Engineer: The site on the Mth938-like domain-containing protein from Caldichromatium japonicum mixes charged and greasy side chains across helices, strands and loops. How does a nanobody complement such a patchwork?

The target sequence is: MKFAEIEQTEGHLVEAHGPGWVRISGQRYTQGLILTPAEIVSPWGPACASELDLEHLLDLTRFAPEVILIGTGQTTALLDPLLQAPFIQQRIGVEWMTTAAACRTYNILVAEGRRVVAALIID

The starting nanobody, numbered sequentially along the chain, is: QVQLQESGGGLVQPGGSLRLSCAASGDVSSIEDVGWYRQSPGKQRELVATIDSGGYANHVYSVKGRFTISRENAKNAWYLQMNSLKPEDTGVYYCHAGTFTGKDSWGQGTQVTVSS

A model of the two together, with the target as the first chain:
């Protein structure tokens, strides 16, 4: 008899979040960060979403993502849609939402085996 | 606990339209955001659209201009209006609710088939 074992995704996943903080792999973060299954880079980025620019987003391509998730804080910020334009030809999705939604989406997509980079603004 | 019920899937010709509905019951006041995901045959589940409690909607690039997520507060319901459907849109569509209690919920899924 052959057994197929579906293993849990290894690596960094968001464990909890709340106003002003996220907890990842036993650590609580209160400053902006980049999250991948392999590493966490903190501090990262501006204090607020309105200061995000193309240079911030291009930095994320070094992780070879298929999806970039931007957590814009406790509320969804309106970001310039032109920030997505350079990534379309590379078939990289750039999606933004509240940081809470980004944490949930990150965990879901990582569990599905997607290459995800989450850039989280924590406010 | 939040419970979600999807409806509105079906068979449609390319270029056609469908409207998916997601009705929430239970602890609906705990919902912070709702998203639509889809899973095509033989592929991983992917994000389609999200909407937050303030009404801000985000749509992935492949559906922008064709799909619109919306909500109707009086009915605790969320919708995905799908226009200009393509065979590539075929799959099972799932509604997901994120809550401030941390107990997220998924619907059972509704099949959308776009046949040429």
């Amino acid at each position: 008899m052959k057994f197929a074992e579906i293993e849990q995704t290894e690596g960094h996943l968001v464990e909890a979040h709340g106003p002003g903080w996220v907890r990842i792999s036993g650590q609580r973060y209160t400053q902006g960060l980049i999250l991948t299954p392999a590493e966490i880079v903190s501090p990262w980025g501006p204090a607020c979403a309105s200061e995000l620019d193309l240079e911030h987003l291009l930095d994320l391509t070094r992780f070879a993502p298929e999806v970039i998730l931007i957590g814009t804080g406790q509320t969804t910020a309106l970001l310039d849609p032109l920030l997505q334009a350079p990534f379309i030809q590379q078939r990289i999705g750039v999606e933004w939402m509240t940081t809470a939604a980004a944490c949930r989406t990150y965990n879901i997509l990582v569990a599905e085996g997607r290459r995800v980079v989450a850039a989280l603004i924590i406010d | 606990q939040v419970q979600l019920q999807e409806s509105g899937g079906g068979l449609v010709q390319p270029g056609g339209s469908l409207r998916l509905s997601c009705a929430a019951s239970g602890d609906v006041s705990s919902i912070e955001d709702v998203g639509w995901y889809r899973q095509s045959p033989g592929k991983q589940r992917e994000l389609v659209a999200t909407i937050d409690s303030g009404g801000y909607a985000n749509h992935v690039y492949s559906v922008k201009g064709r799909f619109t997520i919306s909500r109707e507060n009086a009915k605790n319901a969320w919708y995905l209006q799908m226009n200009s459907l393509k065979p590539e849109d075929t799959g099972v569509y799932y509604c997901h609710a994120g809550t401030f209690t941390g107990k997220d919920s998924w619907g059972q899924g509704t099949q959308v088939t776009v046949s040429s």

Analyst: It has to match both charge and shape. Every structure and outcome here is a computed prediction, with no assay behind it. Each mutant is compared with the parent, the best design so far.

Engineer: The binder's Asp52, in CDR2, hydrogen-bonds to target Thr76. Would you expect Asp52→Asn to help engagement?

Analyst: No, it should hinder it severely. No reliable pose emerges. The amide is similar in size, so the carboxylate's charge or its two acceptor oxygens probably matter.

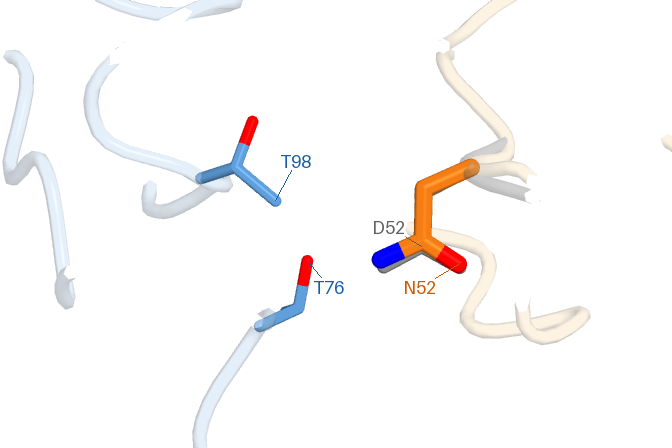
Asp52→Asn overlaid on the parent's pose near Thr76 and Thr98, with the old side chain gray, the new one orange and target residues blue. Here and below, any dashes link polar atoms that lie close in one sampled model; the discussion ignores those that don't recur across predictions.

Engineer: Gly98, in the binder's CDR3, grazes target Arg104. How would Gly98→Lys change engagement?

Analyst: It is predicted to weaken it greatly, leaving no dependable pose. A long cation beside an arginine plausibly brings crowding and repulsion.

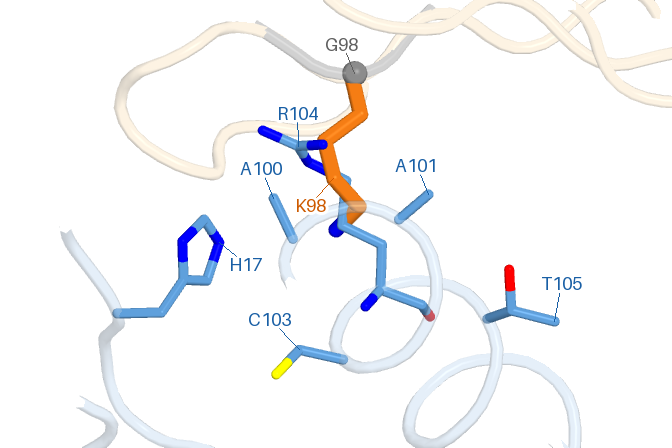
Gly98→Lys overlaid on the parent's pose near target Ala101, Arg104 and Thr105.

Engineer: Glu32, in CDR1, forms a salt bridge with target Arg104. With Glu32→Trp, is the binder less sticky?

Analyst: Yes, far less in the prediction, and its placement becomes uncertain. A bulky neutral ring presumably cannot replace the charge pair.

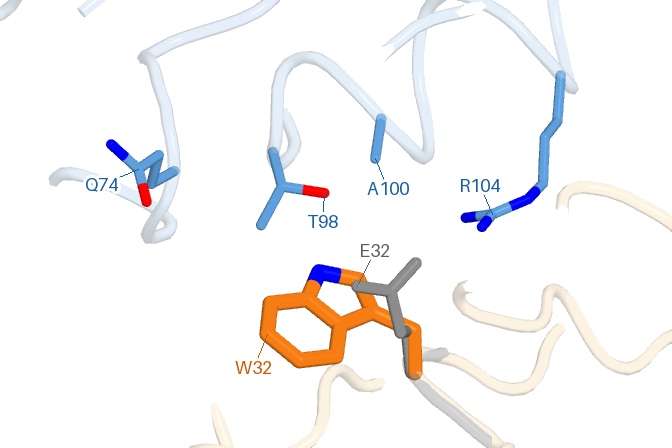
Glu32→Trp overlaid on the parent's pose near target Ala100 and Arg104.

Engineer: Tyr56, in CDR2, lies against target Thr76, Leu78 and Trp96, and hydrogen-bonds to Trp96. Should Tyr56→Arg help?

Analyst: Yes, it should, and this becomes the parent. Arg56 rests on Thr76 and hydrogen-bonds to its backbone. The binder's Asp52 also gains that backbone, while its Leu47 and Asn58 meet target Glu95 and Trp96, respectively. The benefit may come from neighbors settling in.

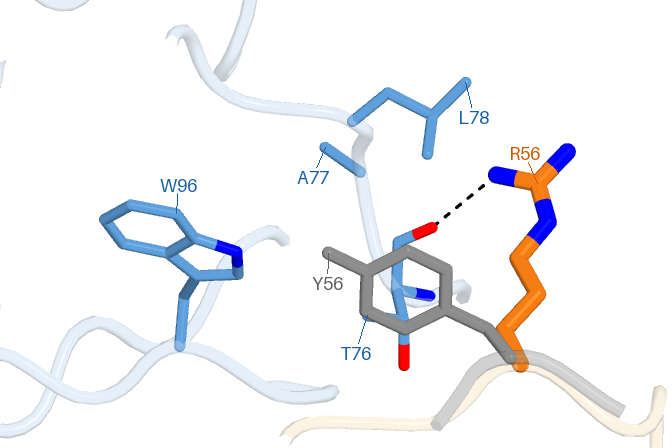
Tyr56→Arg beside target Thr76, Leu78 and Trp96.

Engineer: Given that hold on Thr76, what would Arg56→Leu do?

Analyst: It is predicted to weaken engagement, with no trustworthy pose. Unlike tyrosine and arginine, leucine has no polar group, which may suit this loop poorly.

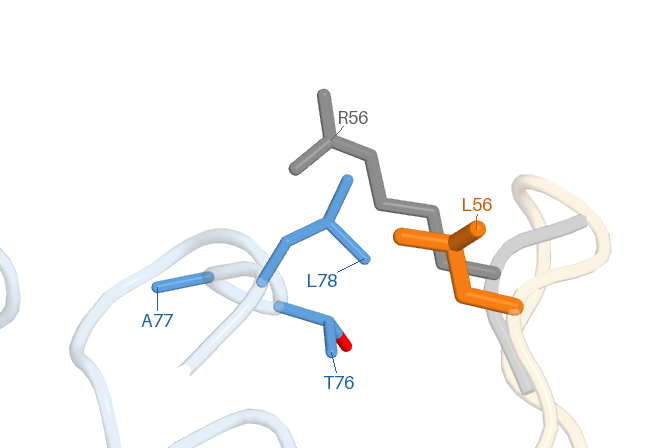
Arg56→Leu beside target Thr76, Ala77 and Leu78.

Engineer: Asn58, in CDR2, hydrogen-bonds to target Glu95 and touches Trp96. Does Asn58→His make the binder less sticky?

Analyst: No, it should become much stickier, and this is the new parent. His58 keeps the bond and packs against both strand residues, probably because its ring combines a donor with a flat face. The binder's Gln44 gains a hydrogen bond to target Arg114, while its Lys64 loses one to Gln84.

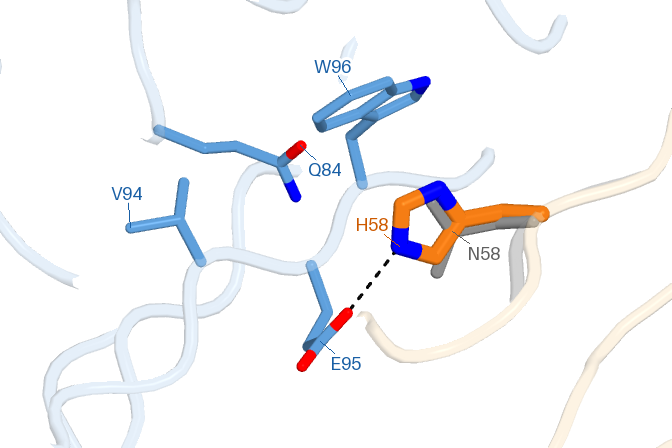
Asn58→His beside target Glu95 and Trp96.

Engineer: Gly102, in CDR3, brushes target Lys2, Phe3 and Ala4. Would you expect Gly102→Val to help?

Analyst: No, it should hinder engagement. Val102 finds no lasting contact, and Gln44 loses its packing and new bond with Arg114. Perhaps the loop needs glycine's flexibility.

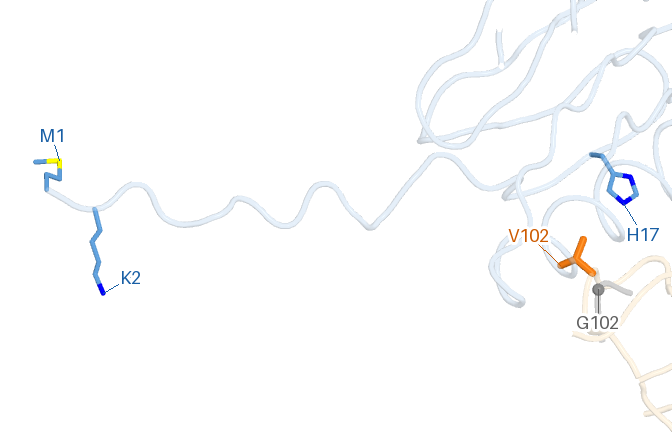
Gly102→Val near target Met1, Lys2 and His17.

Engineer: The parent's Arg56 now lies against target Thr75 and Thr76. How would Arg56→Asn change things?

Analyst: Predicted engagement is about the same, so the parent stays. Asn56 still touches Thr76, though Gln44's added bond goes. A polar side chain seems sufficient here, even without charge.

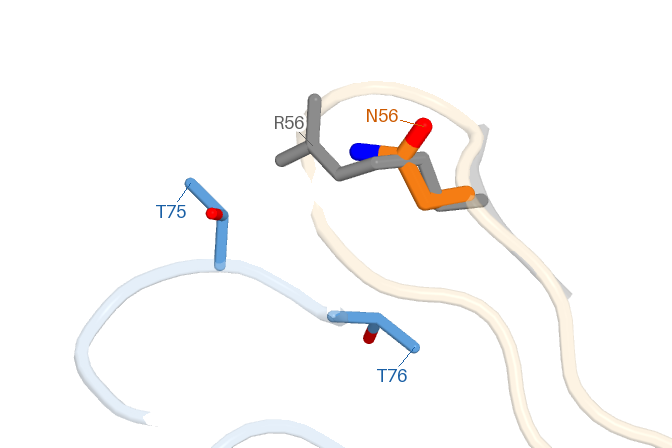
Arg56→Asn beside target Thr75 and Thr76.

Engineer: Asp33, in CDR1, sits on target Ala101 and forms a salt bridge with Arg104. Is Asp33→Ser less sticky?

Analyst: Yes, it is expected to be far less so, with no convincing pose. A hydroxyl apparently cannot stand in for the charge.

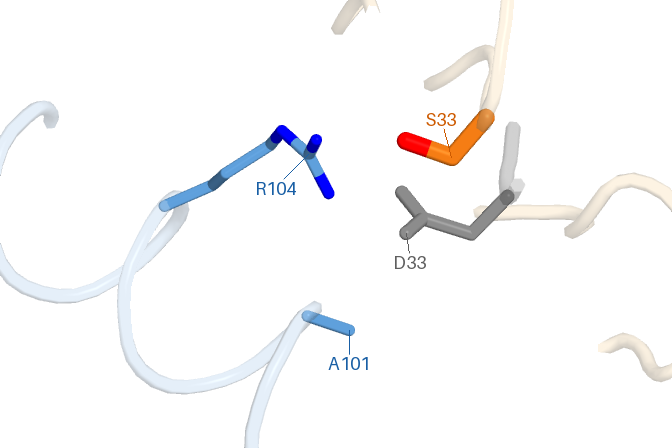
Asp33→Ser beside target Ala101 and Arg104.

Engineer: Phe100, in CDR3, only skims target Met1 and Arg104. Should Phe100→Leu help?

Analyst: No, predicted engagement seems unaffected, and the edit is not kept. Leu100 makes no stable contact, the binder's Lys64 meets target Pro81, and Gln44's added bond goes. The ring probably contributes little.

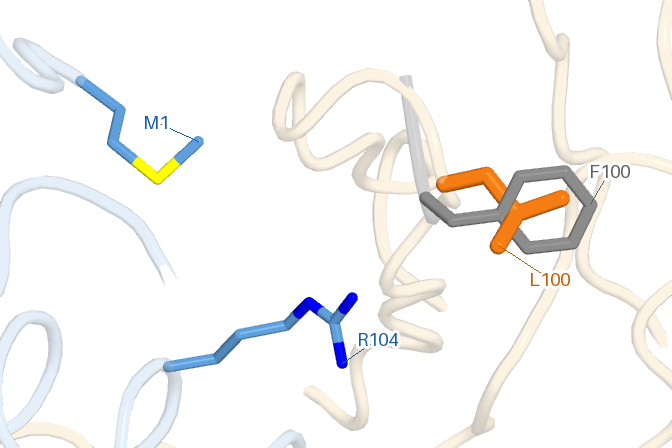
Phe100→Leu near target Met1 and Arg104.

Engineer: Thr50, in CDR2, lightly touches target Met97. How would Thr50→Ile change engagement?

Analyst: It should weaken it sharply, and no reliable pose remains. So faint a contact doesn't explain that; added bulk or the lost hydroxyl could be responsible.

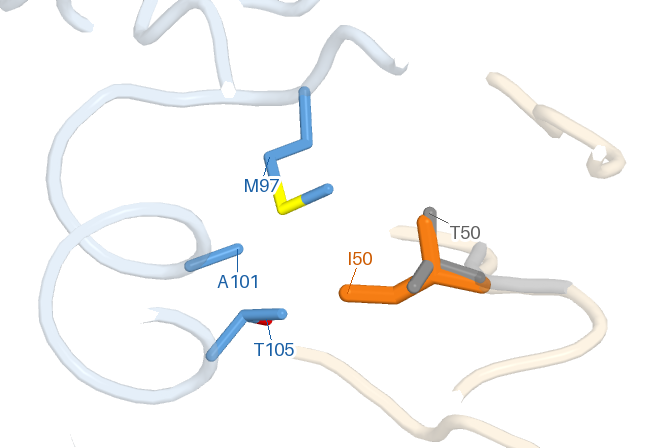
Thr50→Ile overlaid on the parent's pose near target Met97, Ala101 and Thr105.

Engineer: Back at Gly102, which brushes the target's N-terminus, does Gly102→Tyr reduce stickiness?

Analyst: Yes, greatly in the prediction, and the pose is uncertain. Together with valine, this suggests little tolerance for bulk or a stiffer backbone.

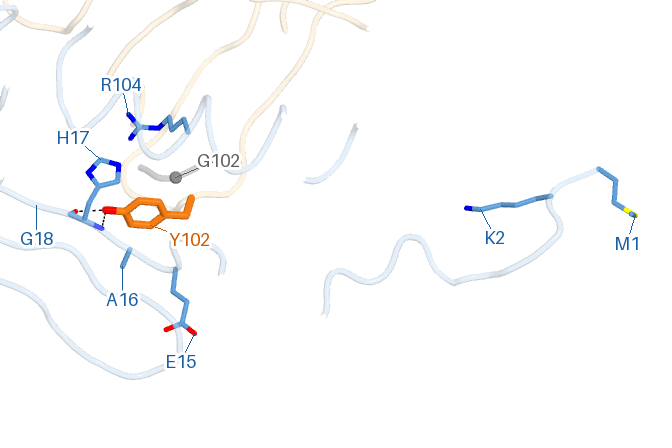
Gly102→Tyr near target Met1, Lys2, His17 and Arg104.

Engineer: Asp33 touches Ala101 as well as pairing with Arg104. Would you expect Asp33→Val to help?

Analyst: No, it should hinder engagement badly, with no settled pose. A greasy contact with alanine seems a poor trade for the salt bridge.

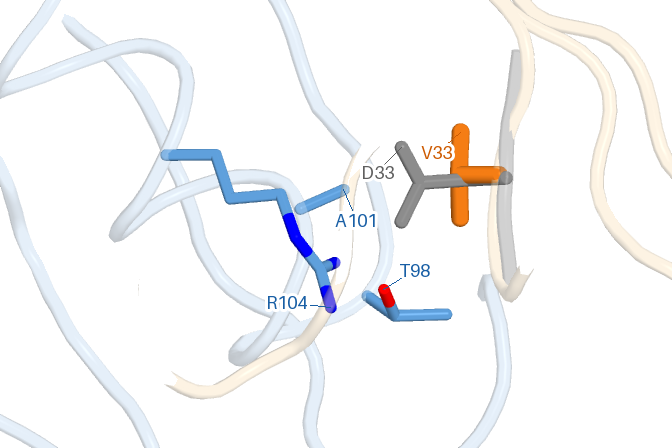
Asp33→Val overlaid on the parent's pose near target Thr98, Ala101 and Arg104.

Engineer: And how would Asp33→Leu fare against those same two residues?

Analyst: Predicted engagement is far weaker, again without a dependable pose. Leucine roughly shares aspartate's shape, which points to charge as the missing ingredient.

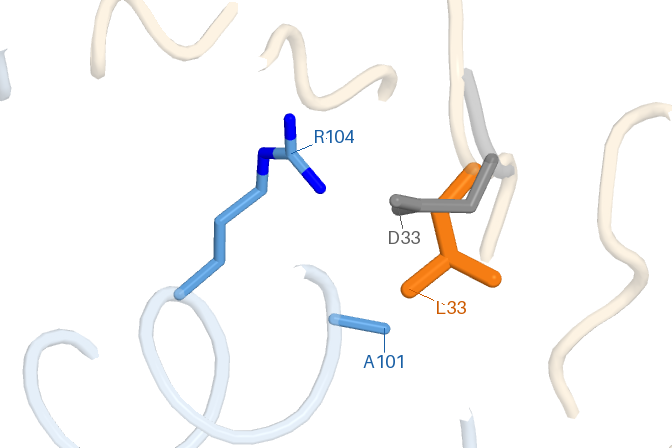
Asp33→Leu overlaid on the parent's pose near target Ala101 and Arg104.

Engineer: The parent's Asp52 bonds to both the side chain and backbone of target Thr76, and touches Thr98. Is Asp52→Leu less sticky?

Analyst: Yes, it should be much less sticky, and it cannot be placed with confidence. Leucine offers neither bond; since asparagine also fares badly, the carboxylate itself seems important.

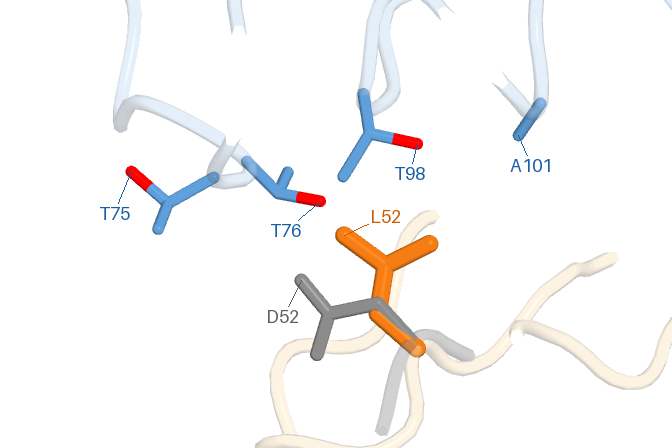
Asp52→Leu overlaid on the parent's pose near target Thr76 and Thr98.

Engineer: Glu32 lies against target Arg104 and pairs with its charge. Should Glu32→Asp help?

Analyst: Yes, it should, and it becomes the parent. Asp32 keeps both interactions. The binder's Arg45 gains a salt bridge with target Glu112, although Gln44's added bond goes. The shorter acid may seat the nanobody more favorably.

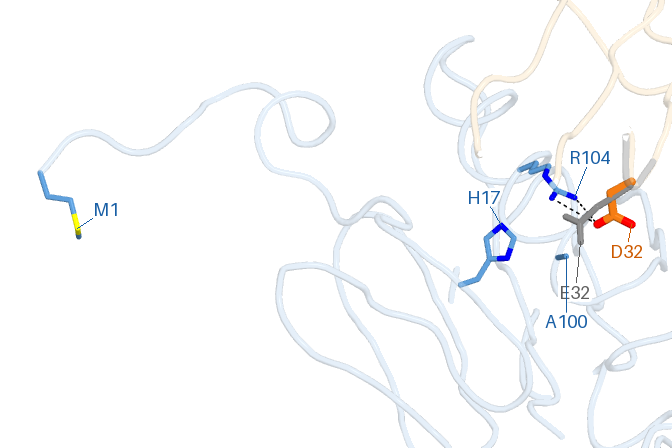
Glu32→Asp near target Ala100 and Arg104.

Engineer: With Asp32 now holding that salt bridge, how would Asp32→Gln change engagement?

Analyst: It is predicted to weaken it greatly. Gln32 manages just a hydrogen bond to Arg104, and Arg45's salt bridge disappears. Both acids outperform the neutral replacements, so charge likely matters most.

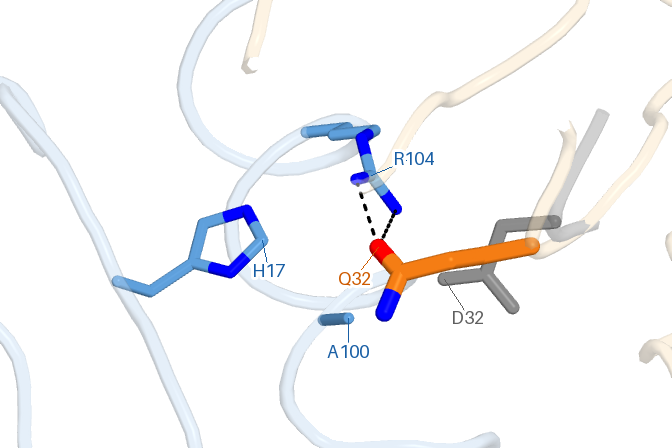
Asp32→Gln near target His17, Ala100 and Arg104.

Engineer: His58 bonds to target Glu95 and packs against it and Trp96. Does the reversion His58→Asn reduce stickiness?

Analyst: Yes, the predicted loss is large. The pose shifts and Asn58 has no persistent contact. The binder's Tyr37, Arg45 and Leu47 lose their respective hydrogen bond to Thr105, salt bridge with Glu112 and packing on Glu95. The ring appears to steady the whole arrangement.

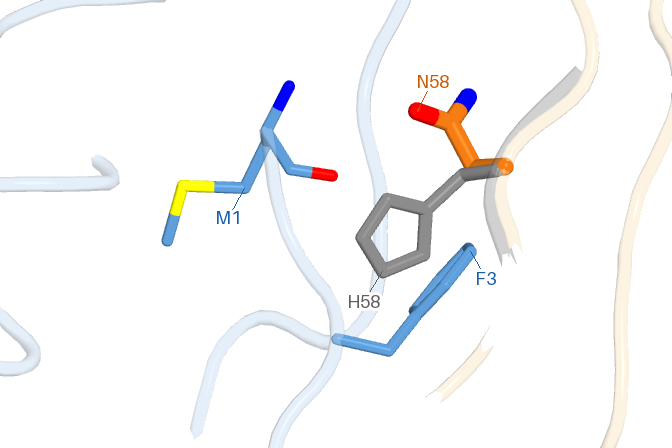
His58→Asn with the parent overlaid on the mutant's pose, showing target Met1 and Phe3.

Engineer: Thr99, in CDR3, hydrogen-bonds through its backbone to target Arg104. Would you expect Thr99→Trp to help?

Analyst: No, it should hinder engagement considerably. The backbone bond survives, but the binder's Asp104 loses its salt bridge with target Arg104, Asp32 loses its packing there, and Arg45's salt bridge goes. The indole probably disturbs the groups around that arginine.

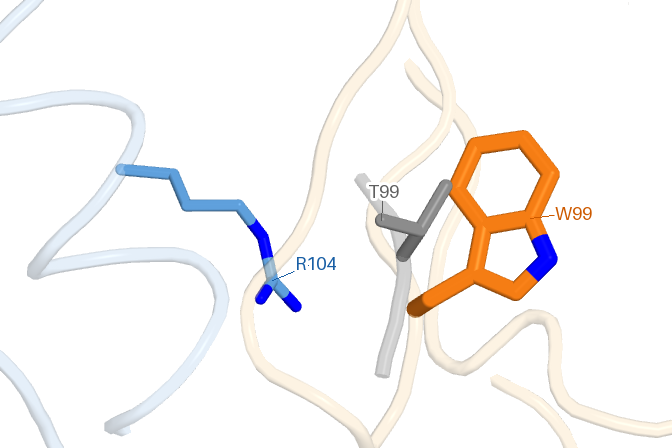
Thr99→Trp beside target Arg104.

Engineer: Which design comes out best overall?

Analyst: The one carrying Glu32→Asp + Tyr56→Arg + Asn58→His. It is predicted to engage far better than the start, with a confidently modelled interface.

Its sequence is: QVQLQESGGGLVQPGGSLRLSCAASGDVSSIDDVGWYRQSPGKQRELVATIDSGGRAHHVYSVKGRFTISRENAKNAWYLQMNSLKPEDTGVYYCHAGTFTGKDSWGQGTQVTVSS

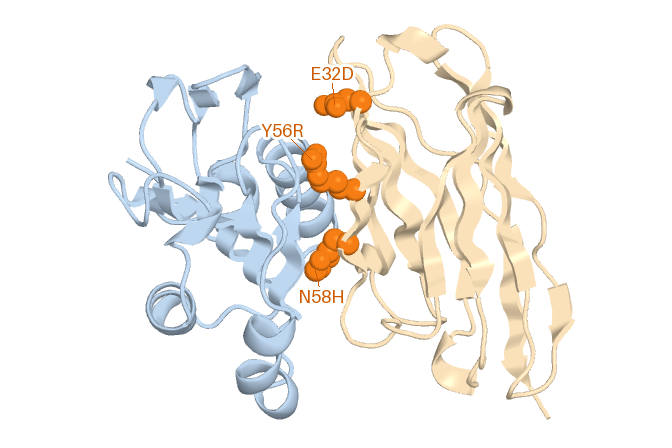
The final complex, with the target pale blue, the binder pale orange and the side chains that differ from the start as orange spheres.

Engineer: So what does this target want from a binder?

Analyst: The predictions favor acids around target Arg104, from binder Asp32, Asp33 and Asp104. Along the target's Thr76 loop, they favor aspartate at binder position 52 and a polar residue such as arginine or asparagine at 56. Against target Glu95 and Trp96, they favor histidine at 58.

The modelled framework contributes too, though no edit probes it. Its Tyr37 and Trp106 join CDR3's His96 on target Ile108, its Gln44 and Arg45 hold Glu112 and Arg114, its Leu47 and Val60 lie on Glu95, and its Tyr61 covers Ile88.

The predictions disfavor neutralizing binder positions 32, 33 or 52, placing leucine at 56, or enlarging Thr50, Gly98, Thr99 or Gly102, even where the existing side chain hardly reaches the target.